# Nanobody variants against a PH domain-containing protein

The starting design was a nanobody (VHH) modelled against a PH domain-containing protein from Pseudonocardiaceae. Its CDR1 and CDR2 lay against a helical stretch of the target, its framework met the adjoining loop, and CDR3 reached across helices and a strand. Every structure and binding outcome here was computed, and none came from experiment.

Target sequence: MAALQNVRGVLVGSMKEVNLLPGYLRPEEQVLALTAAQGEGQGVLACTNRRLLFLFVGVVRRQFLEVDWNRTKHIFYSQSTKTFSVYTTKFSKRAVPAFTVRVNNLNDANAIAHAAQSAAAAPRLDVV

Starting nanobody: EVQVVESGGGLVQPGGSLRLSCAASGFPFISSVLAMGWYRQAPGNQHERVAIIFRGGSTLYPDSVKGRFTISRDNAKNTGYLQMNSLKSEDTAVYYCATFRLLPLIPIKLYWGQGTQVTVSS

Structure prediction before any mutation:
């Protein structure tokens, strides 16, 4: 079970994305954890049984980022920058993440990471 | 208890029509259901979404059924519908209704029905 989330915080900043998220899910895809996150704008970061994804829906543009668990090598959260990053390449100091989003609350980042551990065949998670 | 039950399936000839119903109980549509979708699975295939209707009323269809299938929802009756017209043999499958509920502790919970068989054959 994902850790308890600040439901009010998610609803205030990201409700448009939450309402539309079912249209971005694959058949039988289950959302295991969901939190507010900042990409190009305020959206949602979701962990599903298939992938990690981020959705932002603006007036002019949208941002949809996703990495299937079978392509995921590492998940990394920096407490100093409050950034959640996912990598599809071998971990190194020069590796470039497939995407990065801001997650302000460590508990929310941990909820996503915990759900990822239960969903994937154990992608490596580093919280520093 | 929370349930989603499909009905309205059956045998129909090519070119015919069927109307599927999706009855939900144990939760109110209007306050918690973000979206309702219809999915189908033929033997040996993966599930395919054939329609989705969002709480705001917008809909999406894949090209394979666009113009032939129409999804709707009646929030007062906690029921969704799939009107299927101009049916083809390729539409033969078990059809499933799914509801996507927003919950405080499980942010989006999927409820999946038991399925109803649709067979299009002469």
């Amino acid at each position: 079970m994902a850790a308890l989330q600040n439901v009010r915080g998610v609803l205030v900043g990201s409700m448009k994305e939450v309402n539309l998220l079912p249209g971005y899910l694959r058949p039988e895809e289950q959302v295991l954890a969901l939190t507010a996150a900042q990409g190009e704008g305020q959206g949602v970061l979701a962990c599903t049984n298939r992938r990690l994804l981020f959705l932002f829906v603006g007036v002019v543009r949208r941002q949809f980022l996703e990495v299937d668990w079978n392509r995921t090598k590492h998940i990394f959260y920096s407490q100093s920058t409050k950034t959640f990053s996912v990598y599809t390449t071998k971990f190194s100091k020069r590796a470039v993440p497939a995407f990065t989003v801001r997650v302000n609350n460590l508990n929310d980042a941990n909820a996503i990471a915990h759900a990822a551990q239960s969903a994937a065949a154990a992608p490596r998670l580093d919280v520093v | 208890e929370v349930q989603v039950v499909e009905s309205g399936g059956g045998l129909v000839q090519p070119g015919g029509s069927l109307r599927l119903s999706c009855a939900a109980s144990g939760f109110p549509f209007i306050s918690s259901v973000l979206a309702m979708g219809w999915y189908r699975q033929a033997p040996g295939n993966q599930h395919e979404r054939v329609a989705i209707i969002f709480r705001g009323g917008s809909t999406l269809y894949p090209d394979s059924v666009k113009g032939r299938f129409t999804i709707s929802r009646d929030n007062a009756k906690n029921t969704g519908y799939l009107q299927m017209n101009s049916l083809k043999s390729e539409d033969t499958a078990v059809y499933y209704c799914a509801t996507f509920r927003l919950l405080p502790l499980i942010p989006i919970k999927l409820y999946w029905g038991q399925g109803t068989q649709v067979t299009v054959s002469s």

Numbering is sequential along each chain and follows no antibody scheme. Binder L34, A35, I52 and F100 surrounded target P22, while binder Y39 and H47 rested against target P27. Each trial mutated the incumbent, the best design up to that point.

## Trial 1: I108M

Set against the incumbent, I108M was predicted to underperform. In CDR3, I108 had nestled against target L21 and V31. Methionine kept V31 and formed a backbone hydrogen bond with it, but gave up L21. Binder P107 also lost target A33, and binder L110 and W112 lost target E28. A flexible, unbranched side chain may have filled this hydrophobic site less well.

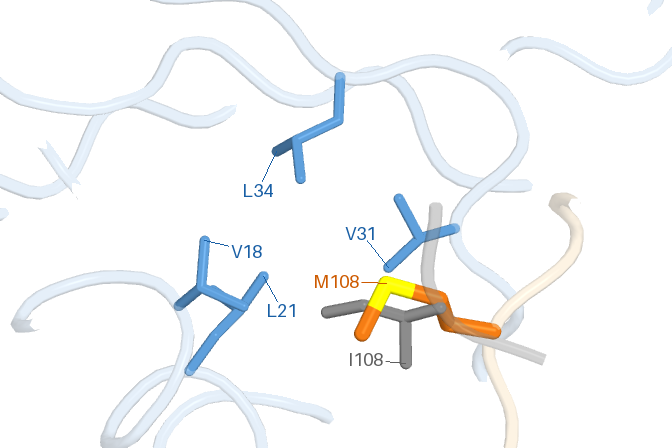
I108M is shown near target V18, L21, V31 and L34, with the old side chain gray, the new one orange and target residues blue. These views use one predicted model apiece and draw its polar contacts as dashes; the text goes by what most predictions agree on, which may be fewer bonds.

## Trial 2: R55F+I108L

In the presence of R55F+I108L, predicted binding was greatly diminished. The pair removed the CDR2 arginine that hydrogen-bonded to target N19 and reshaped the side chain facing target L21 and V31. The variant could not be placed reliably on the target, and this trial alone could not divide the loss between the mutations.

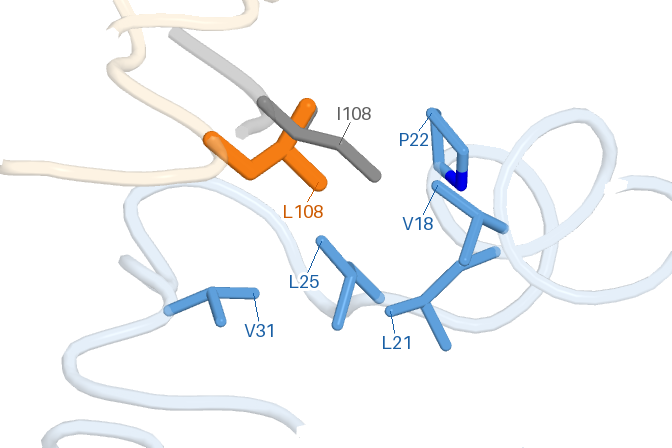
I108L is shown with target V18, L21, P22, L25 and V31.

## Trial 3: I108V

For predicted binding, I108V was strongly detrimental. Valine retains isoleucine's branching but is one carbon smaller, so it may have been too short to span target L21 and V31. No dependable model of the complex emerged to confirm this.

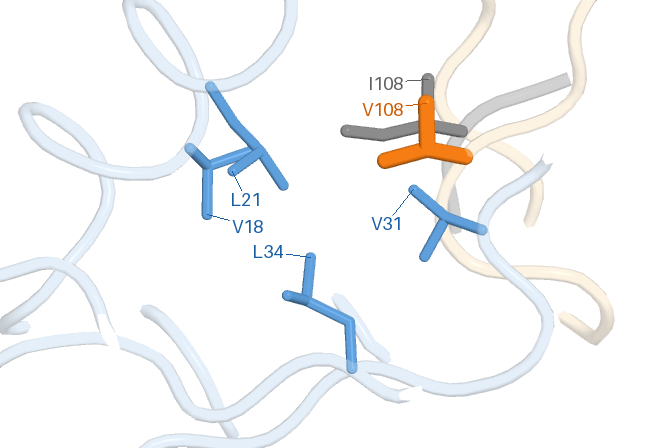
I108V is shown beside target V18, L21, V31 and L34.

## Trial 4: F54V

Once F54V was made, the modelled interaction was severely undermined. The CDR2 phenylalanine had covered target L20 and G23, where glycine's lack of a side chain lets a flat ring approach the helix closely. Valine probably could not cover that surface, although the variant's placement was uncertain.

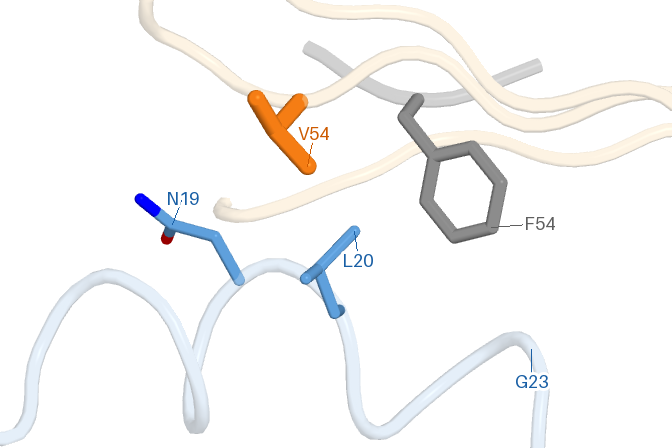
F54V is shown with target N19, L20 and G23.

## Trial 5: R55S

R55S ranked below the incumbent in the predictions. Serine is polar but much shorter than arginine, and plausibly could not sustain the hydrogen bond to target N19 that this design used. The new complex was too uncertain for its contacts to be read.

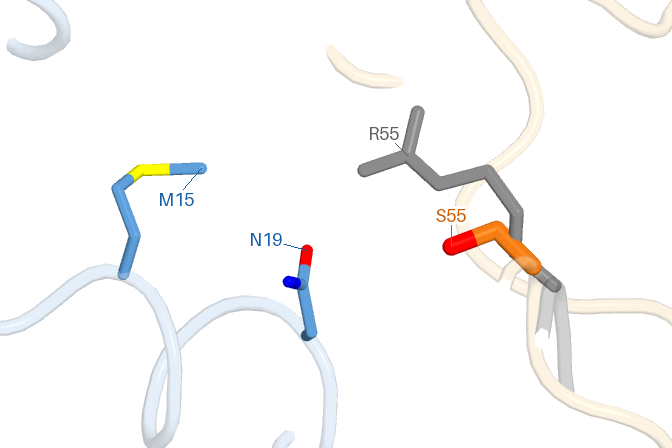
R55S is shown near target M15 and N19.

## Trial 6: L34N

With L34N in CDR1, computed binding appeared much weaker. Binder L34 had lain against target V18 and P22, both nonpolar. Asparagine is similar in size, but its amide would probably be costly to bury there without hydrogen-bonding partners. The variant found no well-defined position on the target.

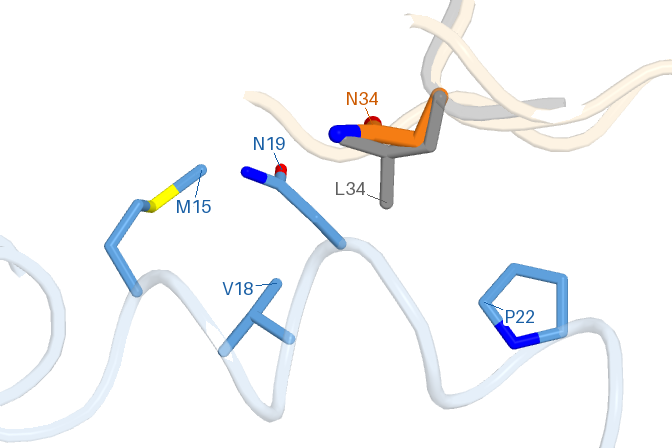
Binder L34N, laid onto the earlier design's pose, is shown with target M15, V18, N19 and P22.

## Trial 7: P104M

P104M was detrimental to predicted binding. This CDR3 proline had only grazed target V7, and the variant's arrangement was unresolved, so contacts did not explain the loss.

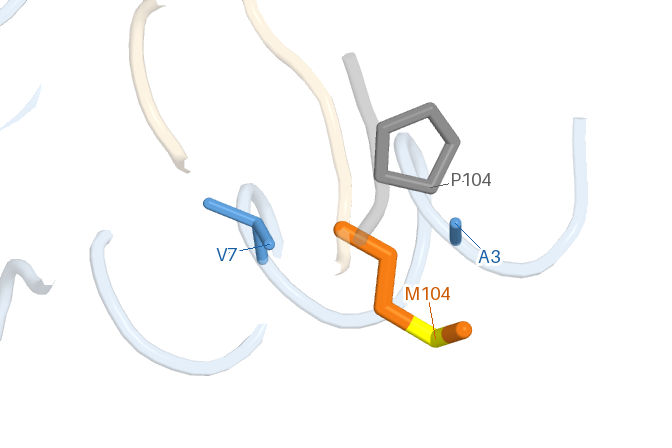
P104M is shown beside target A3 and V7.

## Trial 8: I108L

Once I108L was made alone, the predicted interaction was sharply weakened, leaving no trustworthy model of the complex. It was therefore sufficient for a large loss without R55F. Methionine, valine and leucine had all fallen short, suggesting that the site at target L21 and V31 favored isoleucine's particular length and branching. The starting design remained the incumbent.

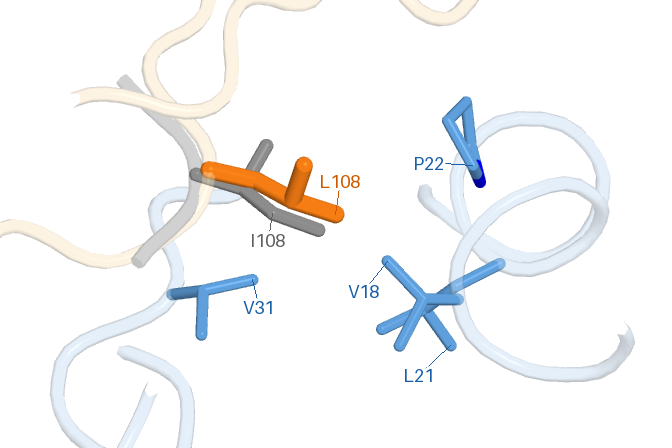
I108L is shown among target V18, L21, P22 and V31.

## Trial 9: F29D+P107R

F29D+P107R was predicted to outperform the incumbent, and both mutations were carried forward. In CDR3, P107 had contacted target A33 and L34, whereas arginine lay against target L32. Neighboring binder I106 gained hydrophobic contacts with target V7, V10 and L11, although binder L34 lost target V18.

Position 29 in CDR1 made no consistent target contact before or after. Removing the proline may have let CDR3 settle against the helix, but neither mutation was tested alone.

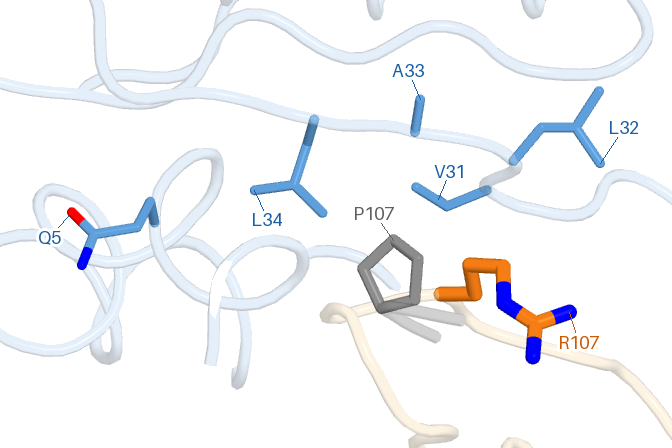
P107R is shown with target Q5, V31, L32, A33 and L34.

## Trial 10: I106P

In the presence of I106P, predicted binding was greatly enhanced, and the variant became the incumbent. Isoleucine had contacted target V7, V10, L11, V18 and L34. Proline kept all but V18 and added a backbone-to-backbone hydrogen bond with target L34. Elsewhere, binder L34 regained target V18, and binder L102 came against target M15.

Because proline has no backbone NH, it would be the acceptor in that bond, through its carbonyl. Its ring may have held CDR3 in a shape suited to the target strand while preserving a nonpolar face for the helix.

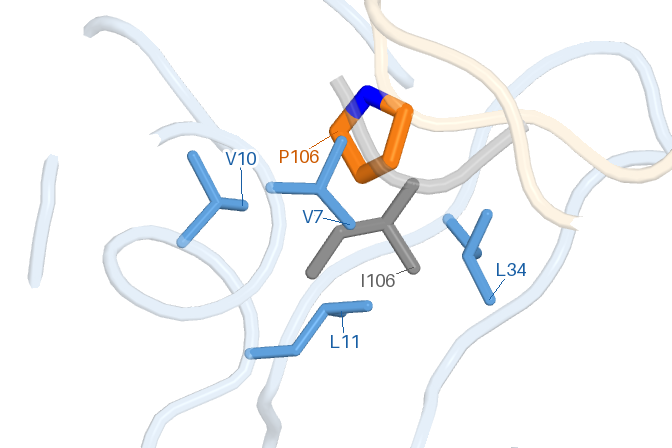
I106P is shown with target V7, V10, L11 and L34, with the old binder laid onto the new pose.

## Trial 11: P104V+K109H

As far as modelled binding went, P104V+K109H was detrimental, and the pair was dropped. Binder P104 had brushed target A3 and V7, and valine made firmer contact with A3. Histidine, like the lysine before it, only skimmed target Q30. However, binder L34 lost target V18 and binder P106 lost target V10, suggesting that these peripheral CDR3 changes disturbed more central packing. Their separate effects were unknown.

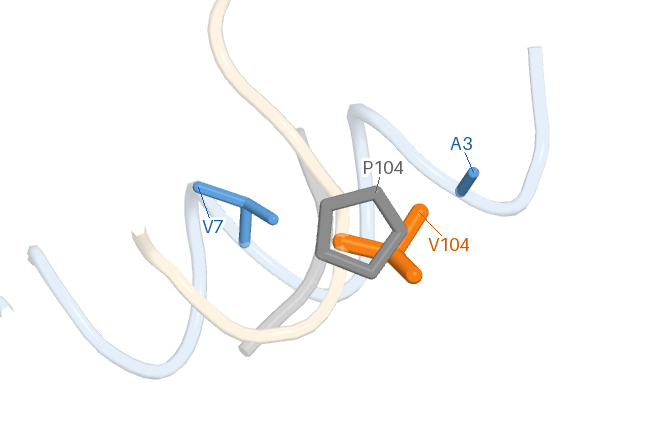
P104V is shown near target A3 and V7.

## Trial 12: R55I+L105F

Once R55I+L105F was made, the predicted interaction stayed at about the incumbent's level, and neither mutation was kept. Binder R55 had by now been sitting near the like-charged target R8, and isoleucine removed that pairing while contacting target N19. In CDR3, L105 had lightly touched target V7 and L32, whereas phenylalanine reached target A111. Binder F54 also gained target P22. These apparently favorable changes brought no clear net benefit.

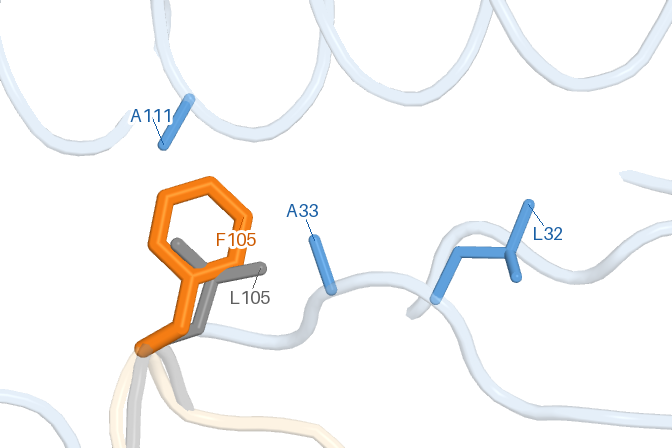
L105F is shown with target L32, A33 and A111.

## Trial 13: L110V

L110V outperformed the incumbent in the predictions and was carried forward. This CDR3 position retained its backbone hydrogen bond to target Q30, and valine added close packing against the same residue. Valine's branching near the backbone favors extended conformations, which may have helped this segment lie alongside the target.

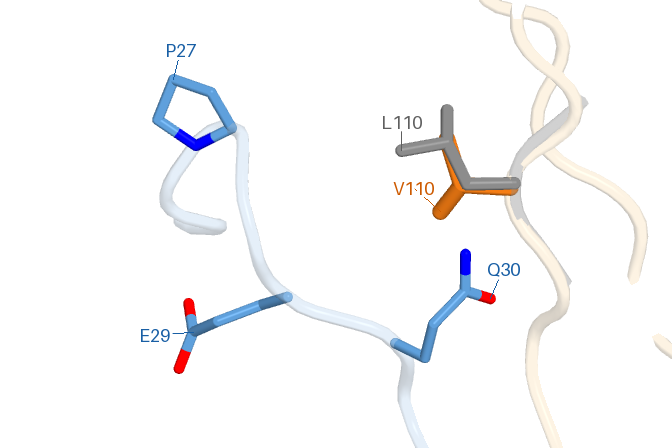
L110V is shown beside target P27, E29 and Q30.

## Trial 14: R55S

With R55S present, computed binding appeared essentially unaffected, and arginine was retained. Both residues made only marginal contact with target N19. The same mutation had been harmful in the starting design, where R55 hydrogen-bonded to N19. With that bond already absent, there was probably little left to lose.

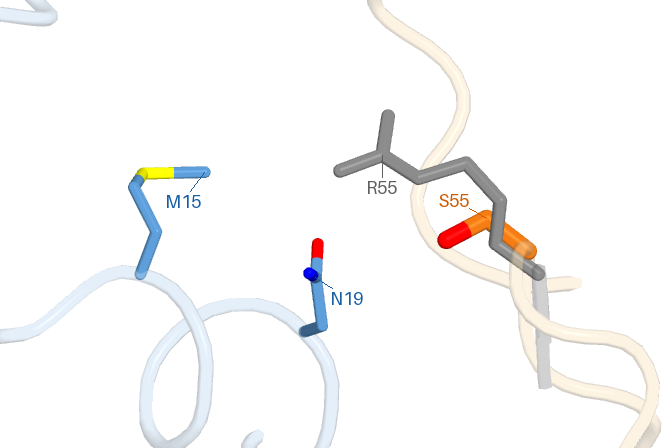
R55S is shown with target M15 and N19.

## Trial 15: F100I+K109A

For predicted binding, F100I+K109A was highly detrimental, and the incumbent stood. In CDR3, F100 had pressed against target P22 and L25, while K109 scarcely reached target Q30. Loss of the aromatic ring was the likelier cause, but the mutations were not separated and the variant's binding geometry was unreliable.

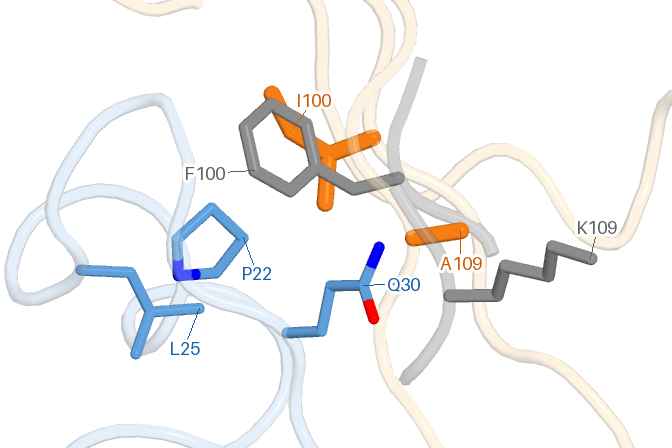
F100I+K109A is shown with target P22, L25 and Q30.

## Trial 16: P104W

After P104W, the modelled interaction was roughly preserved, and the mutation was not adopted. Proline had contacted target A3, whereas tryptophan lay against target N6 and V7. Binder R55 also came near target R8, a possible repulsion that may have offset any gain. Position 104 evidently had room for a large ring in this design, so bulk alone seemed a poor explanation for the earlier loss with methionine.

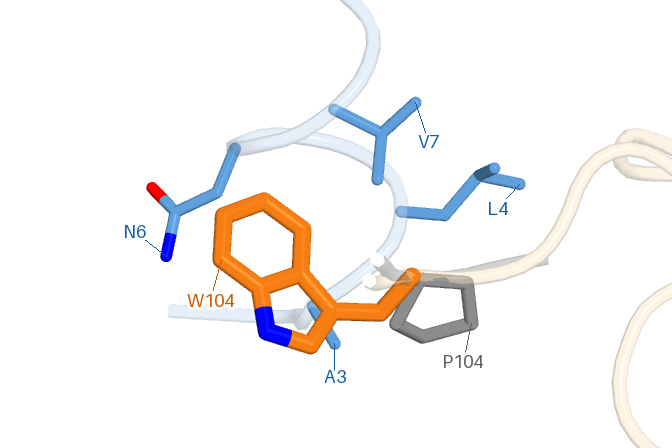
P104W is shown near target A3, L4, N6 and V7.

## The resulting design and the target's preferences

The best design overall carried F29D+I106P+P107R+L110V. It ranked far above the start in predicted binding, and its interface was modelled with confidence.

Final nanobody: EVQVVESGGGLVQPGGSLRLSCAASGFPDISSVLAMGWYRQAPGNQHERVAIIFRGGSTLYPDSVKGRFTISRDNAKNTGYLQMNSLKSEDTAVYYCATFRLLPLPRIKVYWGQGTQVTVSS

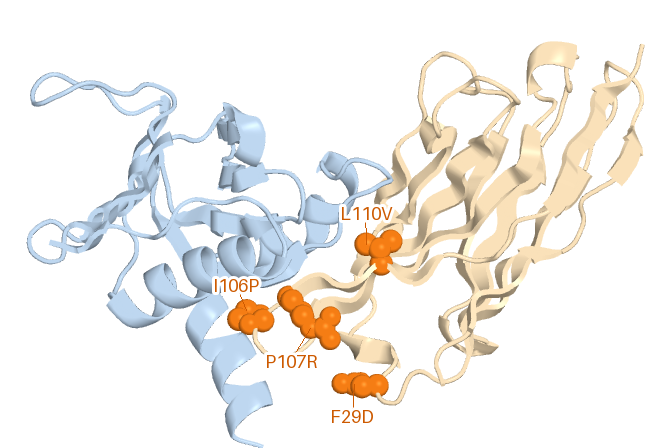
The whole final complex is shown with the target pale blue, the binder pale orange and side chains that differ from the start as orange spheres.

The predictions favored a closely fitted hydrophobic surface around target V18 to L25. On the binder, this meant leucine at 34, aromatic rings at 54 and probably 100, and isoleucine at 108 bridging target L21 and V31. Framework Y39, H47 and W112 gathered around target P27, and binder R49 hydrogen-bonded to the backbone of target G23.

In CDR3, the predictions favored nonpolar contact with the target helices through L102 and P106, together with backbone hydrogen bonds from P106, I108 and V110 to target L34, V31 and Q30, respectively. Binder R107 was supported only in combination with D29. Binder positions 55 and 104 tolerated some changes in later designs but offered no clear gain. The changes to avoid, according to the predictions, were a polar side chain at binder 34, smaller aliphatic residues in place of the interface phenylalanines, and even conservative replacements for I108.